Engineer: The target is Ribonuclease VapC.
Target sequence: MTIYYLDTSAALKLLIEEDESEPLAQWLNQTVSHSPDSAGDIALCSSFLLSTELHCAARRRRELDEEAVATLLSGVELVDVSREHLLNAAGDSAGLRSADAIHLTVALDIRSDALLTYDREMRIAARRRGLGVVAPA
Starting binder, a 92-residue minibinder: RPPSPKHKILIYFFSIVMLPSRFKKSGNEEIYEELSEELEELEEKYQEIVAAESSDDDVDEEELEEAFEELLKEARKLHKKVLRLLEEEEEQ

Predicted complex (target, then binder):
């Protein structure tokens, strides 16, 4: 099973109509569809922090649709954020914002194969930890 | 501004494509195949509208938007069907 971790930037790319939105959606569809019975089994994961971030953002930002947020989250496997995740993220030396540090910590803890992100600082931090990075364009 | 009907369809496709694999893991292959076929039909319709949008100089933009809106209704319906079936699988 291949685990992709969806961070906030990639989720927003899907929710807000931008240049990369269609290539990202097509890449996910193709990646899931190609080998249902082989080593191509995949999971798209994130943490429950993403749910809080997206629902709160949808209340503040007119370009975000609450129905679309709920729809996107329904296709993502959300893992709990533990005290250990928060403590480990607090020790993060990469200088990430708190939400990003938590996402990276969870992505590493669940042994994700790649981080799906369009954020430059997240890409750099993930690669320094040996985590693959995907940003379809 | 809010996402267009065309863009909302992509969000629904994303969610629907990830959900049917759960039926395969549970051994409910028949439902998995049915839902996958329904999604493929919607994806084909999407690509037909996109092809018309891209290659036809005479295209009526209102007609295209209406086509995307009708497809969005279909995508919502399939998404609700998938969620309902998953809920039934998780009940005892």
């Amino acid at each position: 099973m291949t685990i992709y971790y969806l961070d906030t930037s990639a989720a927003l790319k899907l929710l807000i109509e931008e240049d990369e939105s269609e290539p990202l959606a097509q890449w996910l569809n193709q990646t899931v569809s190609h080998s249902p019975d082989s080593a191509g089994d995949i999971a798209l994961c994130s943490s429950f922090l993403l749910s809080t971030e997206l629902h709160c953002a949808a209340r503040r930002r007119r370009e975000l649709d609450e129905e679309a947020v709920a729809t996107l989250l329904s296709g993502v496997e959300l893992v709990d954020v533990s005290r250990e995740h928060l403590l480990n993220a607090a020790g993060d030396s990469a200088g990430l914002r708190s939400a990003d540090a938590i996402h990276l910590t969870v992505a590493l803890d669940i042994r994700s194969d790649a981080l799906l992100t369009y954020d430059r600082e997240m890409r750099i931090a993930a690669r320094r930890r040996g985590l693959g990075v995907v940003a379809p364009a | 501004r809010p996402p267009s009907p065309k863009h909302k369809i992509l969000i629904y496709f994303f969610s629907i494509v990830m959900l049917p694999s759960r039926f395969k893991k549970s051994g409910n292959e028949e439902i998995y195949e049915e839902l996958s076929e329904e999604l493929e039909e919607l994806e084909e319709k999407y690509q037909e509208i996109v092809a018309a949008e891209s290659s036809d100089d005479d295209v009526d933009e209102e007609e295209l938007e209406e086509a995307f809106e009708e497809l969005l209704k279909e995508a919502r319906k399939l998404h609700k069907k998938v969620l309902r079936l998953l809920e039934e699988e998780e009940e005892q």
Every structure and outcome we discuss is computed from modelled interfaces; none has been measured in an experiment. The first design makes the replacement S4→P, in the loop before the binder's first helix. What does S4 do there?

Analyst: S4 holds the target's E17 twice, with one hydrogen bond from its backbone and another from its side chain. The replacement is disfavored by the calculation, so the starting design remains the best design so far. P4 still rests against E17, but both hydrogen bonds are gone. That fits the chemistry: proline has no backbone N–H and no side-chain hydroxyl. A new salt bridge from the binder's K8 to the target's D65 evidently doesn't make up for the loss.

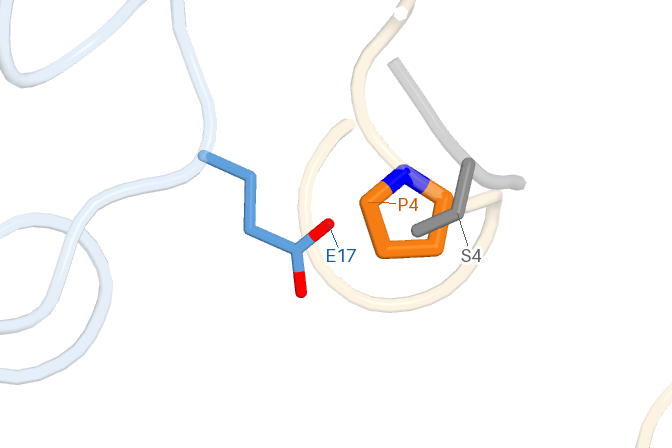
Close-up of S4→P beside the target's E17, with the old side chain in gray, the new one in orange and the target in blue. Throughout, dashed lines are the polar contacts of just the one model drawn; the text follows the consensus of the predictions, so the two can differ.

Engineer: Now R1→K, at the very start of the same loop. Both side chains are positively charged. What is R1 near?

Analyst: It only grazes the target's R62 and E63. The calculation sees no real difference, and the starting design stays in place. K1 makes equally light contact with I16, E17 and E63. Keeping the charge while touching so little probably leaves little to gain or lose here.

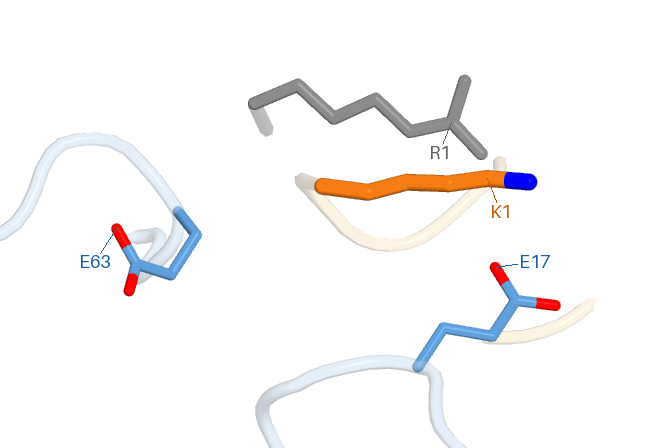
Close-up of R1→K with the target's E17 and E63.

Engineer: Next is F13→H, in the first helix. Does the phenylalanine have a partner on the target?

Analyst: No steady one. The replacement comes out about level with the starting design, so it isn't carried forward. H13 does gain a hydrogen bond to the target's N29 and packs against it. Elsewhere, though, the binder's L10 loses its contact with E22, and I11 loses A68. Those losses may offset the new polar contact.

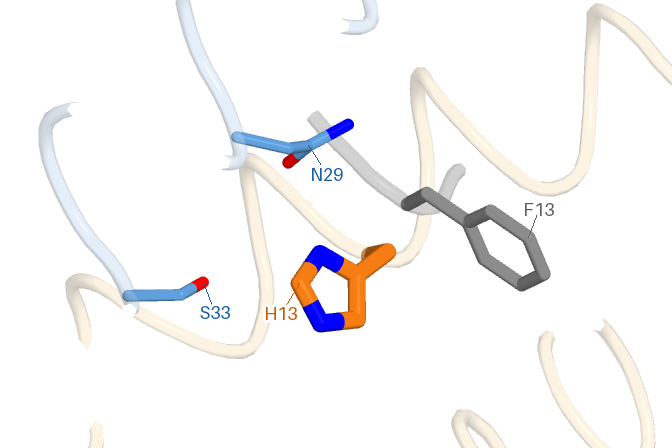
Close-up of F13→H with the target's N29 and S33.

Engineer: What about H7→M, near the start of that helix? It swaps a polar ring for a flexible, greasy chain.

Analyst: H7 uses its side chain to hydrogen-bond to the backbone of the target's L14, and it packs on I16 and E17. Despite the loss of that hydrogen bond, the replacement is predicted to strengthen binding, and this becomes the best design so far. M7 now packs on L14, S21 and A25. A likely reason is that methionine suits the nonpolar surface offered by L14 and A25 better than histidine does.

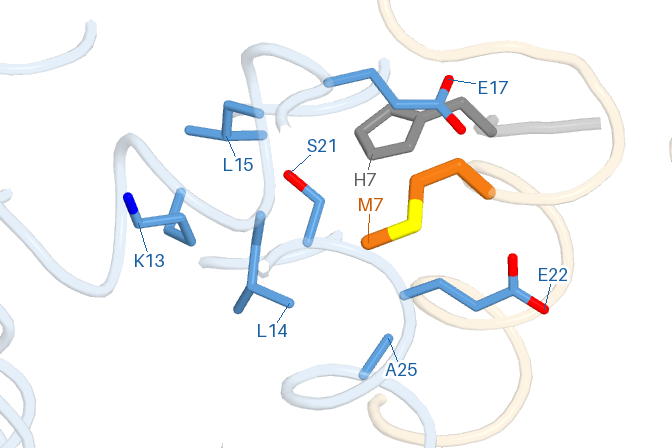
Close-up of H7→M with the target's K13, L14, L15, E17, S21, E22 and A25.

Engineer: With M7 in place, position 1 comes up again, this time as R1→S. That removes the charge and most of the side chain.

Analyst: In this design R1 reaches the target through its backbone, which hydrogen-bonds with the backbone of E17. The predicted effect is negligible, and R1 stays. S1 keeps the same backbone bond, which would explain why the side chain matters so little.

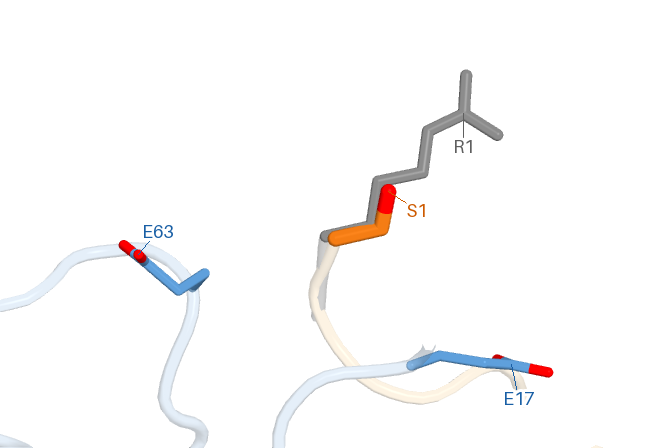
Close-up of R1→S with the target's E17 and E63.

Engineer: I11→E puts a negative charge in the middle of the first helix. What does I11 touch?

Analyst: It packs on the target's T71 and L72. The replacement is strongly disfavored by the calculation, and the M7 design remains the one to beat. The model no longer settles on a reliable bound arrangement, so there are no new contacts worth reading. The probable cause is a charged side chain placed where a nonpolar one was packed.

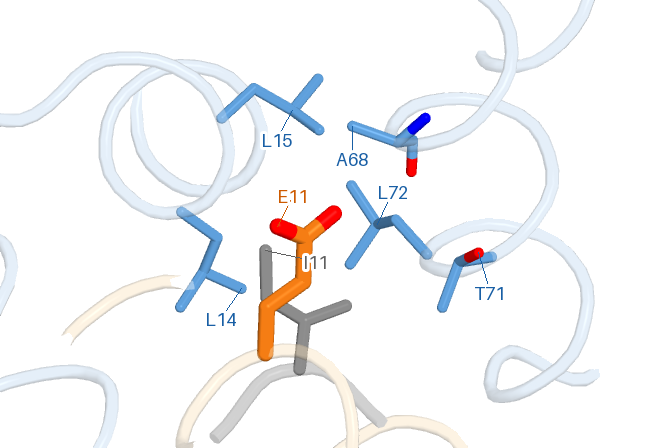
Close-up of I11→E with the target's L14, L15, A68, T71 and L72.

Engineer: The next design has two replacements, P2→N + F13→D, one in the opening loop and one in the first helix.

Analyst: P2 packs on the target's E63, while F13 only brushes N29. Together the replacements are predicted to weaken binding severely, and neither is kept. Yet N2 still packs on E63, D13 packs on N29, and the binder's V17 even picks up S33. The contacts don't explain the drop, and the pair can't tell us which replacement is responsible.

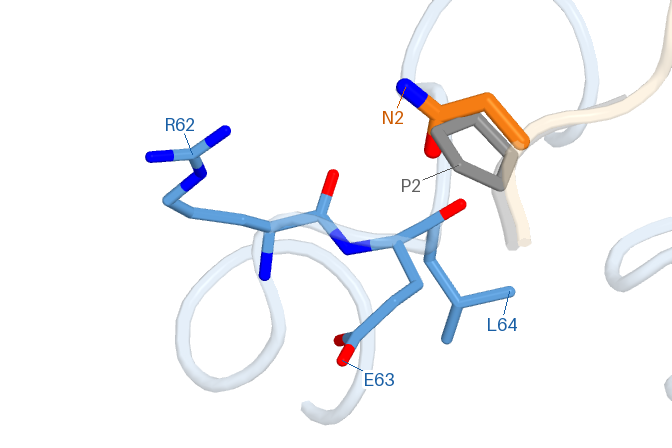
Close-up of P2→N with the target's R62, E63 and L64.

Engineer: Further along the first helix, M18→R trades a nonpolar chain for a long, charged one. What would it give up?

Analyst: M18 packs on the target's V32, A43 and G75. The calculation disfavors arginine here, and M18 stays. R18 does find hydrogen bonds to the backbone of I42 and G75, and it still packs on A43, but contact with V32 is lost. The new polar contacts apparently don't repay the cost of placing a charge in a largely nonpolar spot.

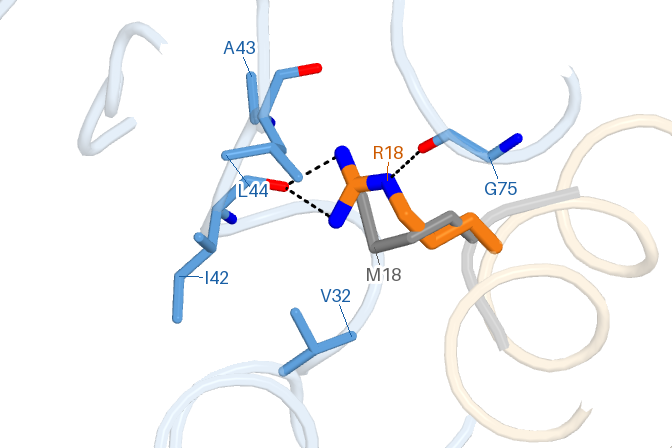
Close-up of M18→R with the target's V32, I42, A43, L44 and G75.

Engineer: Then M18→Y at the same position, which is bulky and aromatic but uncharged.

Analyst: The starting point is the same: M18 against V32, A43 and G75. This design is also predicted to bind less well than the best design so far. Y18 hydrogen-bonds to the target's E77 but loses all three packing contacts, and the neighboring F14 gives up V32 while gaining N29. Tyrosine's rigid ring probably can't fill the space that flexible methionine does.

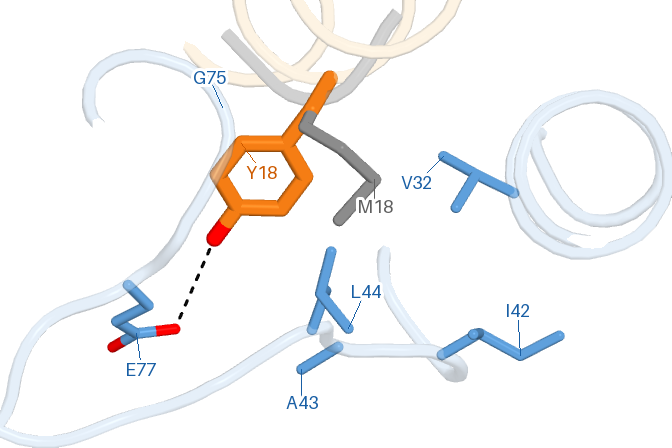
Close-up of M18→Y with the target's V32, I42, A43, L44, G75 and E77.

Engineer: R76→K moves to the third helix and keeps the positive charge. Is charge all that R76 contributes?

Analyst: R76 forms a salt bridge with the target's E67 and also packs against it. Lysine is disfavored by the calculation, so arginine remains. K76 keeps the salt bridge but loses the packing. Arginine's broader, flatter charged group may simply cover E67 better.

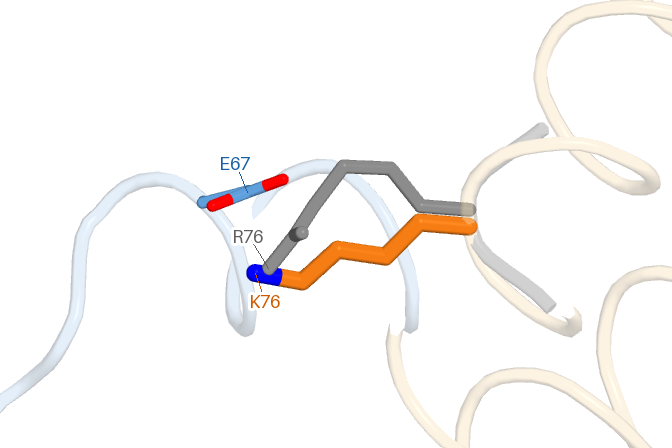
Close-up of R76→K with the target's E67.

Engineer: Back in the first helix, V17→T replaces a methyl group with a hydroxyl and leaves the size almost unchanged.

Analyst: V17 packs on the target's V32. The replacement is favored by the calculation, and T17 joins M7 in the best design so far. T17 packs on V32 just as valine did, and the binder's F14 gains contact with V76. That is a small change in contacts, and it doesn't clearly account for the improvement.

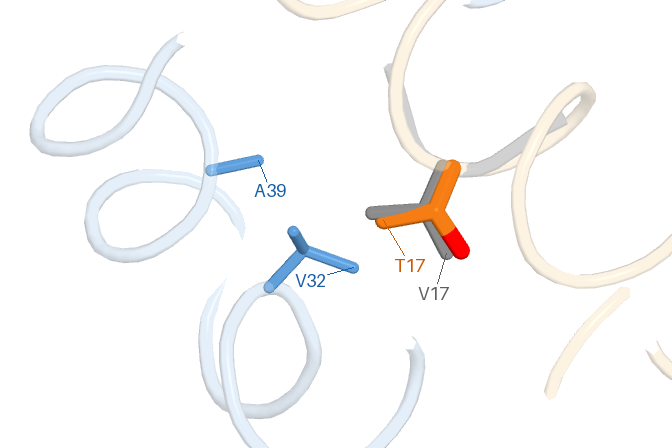
Close-up of V17→T with the target's V32 and A39.

Engineer: I11→Y returns to position 11 with a large aromatic side chain instead of a charged one.

Analyst: I11 is still packed on T71 and L72. Tyrosine is predicted to weaken binding by a wide margin, and I11 stays. Y11 turns to other partners, hydrogen-bonding to the backbone of L14 and packing on L14 and A68, while the contacts with T71 and L72 disappear. The ring is probably too large for the place isoleucine occupies.

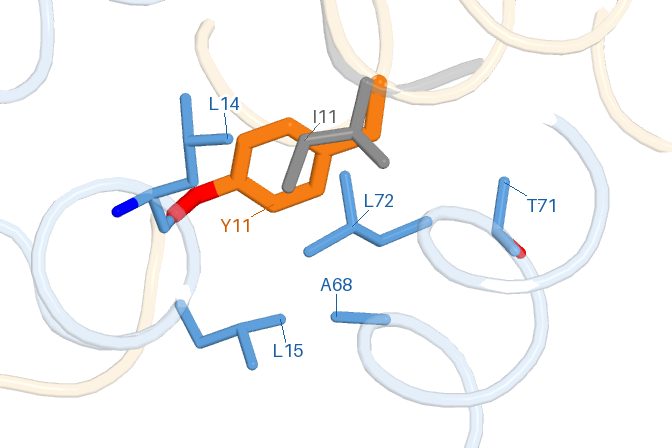
Close-up of I11→Y with the target's L14, L15, A68, T71 and L72.

Engineer: Its neighbor gets Y12→F, which removes a single hydroxyl group.

Analyst: Y12 hydrogen-bonds to the target's E67 and packs on E67 and T71. Without the hydroxyl, the design falls behind the best so far, and tyrosine is retained. F12 keeps both packing contacts but can't make the hydrogen bond, which is the likeliest reason. The binder's F14 also loses V76.

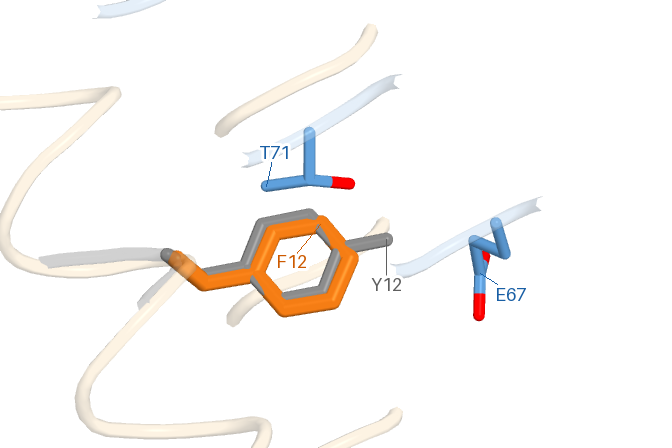
Close-up of Y12→F with the target's E67 and T71.

Engineer: Another pair: R1→S + S21→A. The second lies near the end of the first helix.

Analyst: R1 again offers its backbone to the backbone of E17, and S21 has no steady contact with the target. The calculation is indifferent to the pair, so neither is adopted. S1 keeps the backbone hydrogen bond, and A21 touches the target no more than serine did. With the contacts unchanged, a flat result is unsurprising.

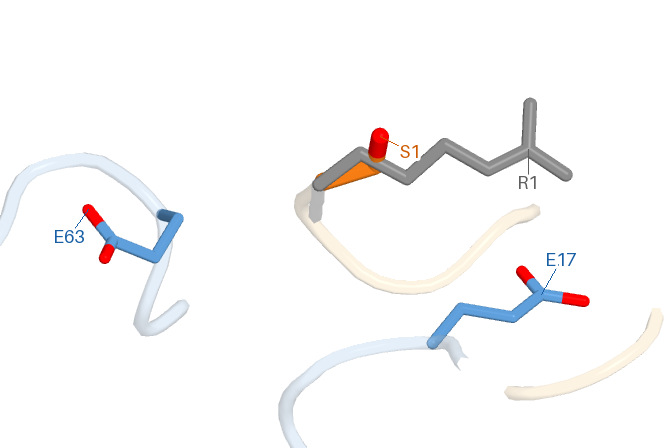
Close-up of R1→S with the target's E17 and E63.

Engineer: And P3→L + D60→T? One is in the opening loop, the other in a loop far along the chain.

Analyst: P3 makes only light contact with L15, E17, E63 and A68, and D60 has no steady contact at all. The pair is predicted to strengthen binding, and both replacements are carried forward. L3 packs firmly on L15, I16 and E17, while T60 still touches nothing on the target. Leucine's larger nonpolar side chain is the more likely source of the gain, but the two were never separated.

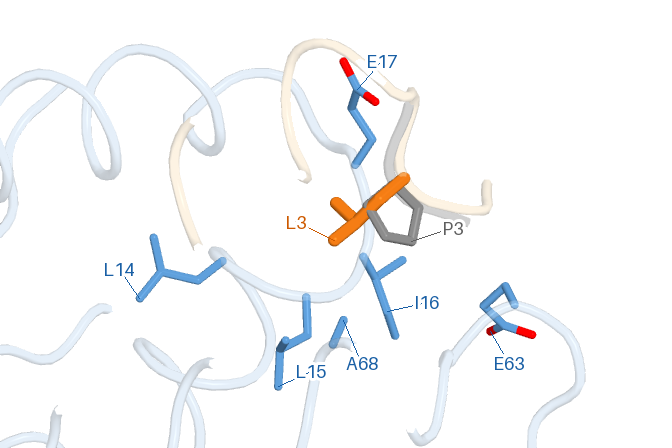
Close-up of P3→L with the target's L14, L15, I16, E17, E63 and A68.

Engineer: Position 13 returns in F13→I + R22→K, both in the first helix.

Analyst: F13 lightly touches N29, and R22 has no steady target contact. The result is a near tie, so the best design so far is unchanged. I13 packs on N29, K22 stays clear of the target, and the binder's I11 adds contact with L14. These small gains don't register as an advantage, and the contacts don't say why.

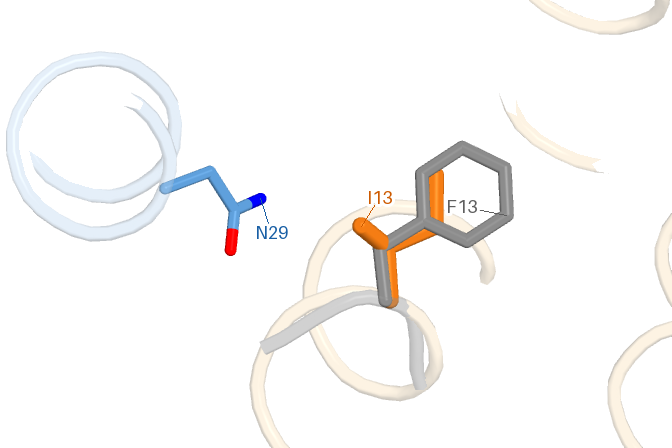
Close-up of F13→I with the target's N29.

Engineer: What of E90→A, near the end of the third helix?

Analyst: E90 has no steady contact with the target. Replacing it makes no appreciable difference to the prediction, and glutamate stays. A90 doesn't touch the target either, which fits the result.

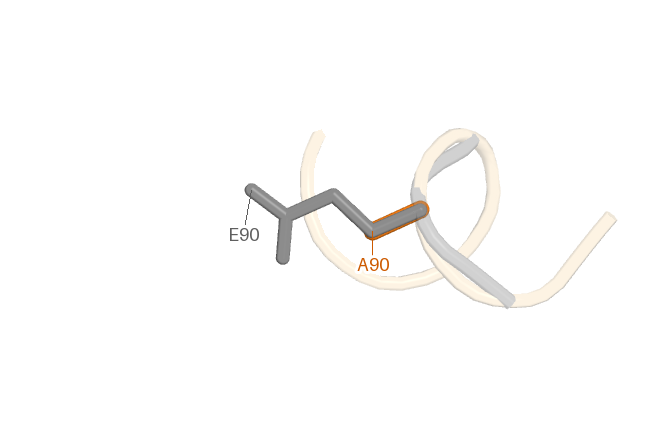
Close-up of E90→A, with no target residue near enough to be drawn.

Engineer: Which design stands as the overall best, then?

Analyst: The one carrying H7→M, V17→T, P3→L and D60→T. It is predicted to bind far better than the starting design, with a confidently modelled interface.
Final binder: RPLSPKMKILIYFFSITMLPSRFKKSGNEEIYEELSEELEELEEKYQEIVAAESSDDDVTEEELEEAFEELLKEARKLHKKVLRLLEEEEEQ

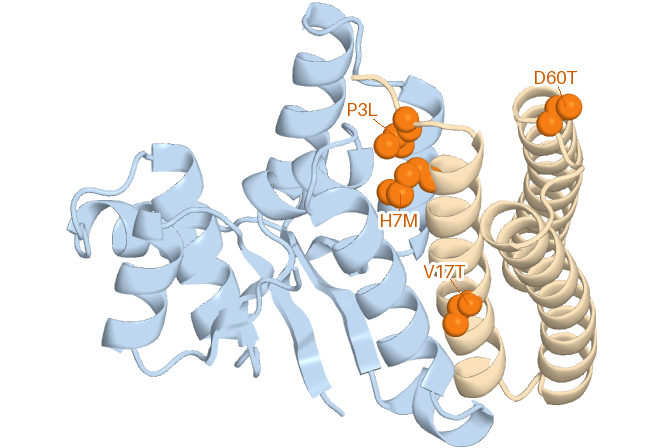
The whole final complex, with the target in pale blue, the binder in pale orange and the side chains that differ from the start as orange spheres.

Engineer: So what does this target want from a binder?

Analyst: The predictions favor a first helix with a nonpolar face. Position 11 needs a compact nonpolar side chain against T71 and L72, since both glutamate and tyrosine there are heavily disfavored. Position 18 favors flexible methionine near V32 and G75 over arginine or tyrosine. At position 7, methionine beats histidine beside the helix containing S21 and A25. At position 17, threonine beats valine, for reasons the contacts leave open.

Polar groups pay off where they meet a definite partner. Y12 and R76 both engage E67, and each does better than its close relative, phenylalanine or lysine. In the opening loop, S4 should keep its hydrogen bonds to E17, so proline is best avoided there. Leucine at position 3 looks useful against L15 and I16, though it arrived together with D60→T.

Other places are forgiving. Position 1 tolerates lysine or serine, and position 13 accepts histidine, or isoleucine when paired with R22→K. Aspartate at 13 deserves caution, because it appeared in a strongly disfavored pair with P2→N, and either one could be at fault. The broader lesson is that a new hydrogen bond doesn't guarantee a better prediction, least of all when it costs well-fitted nonpolar packing.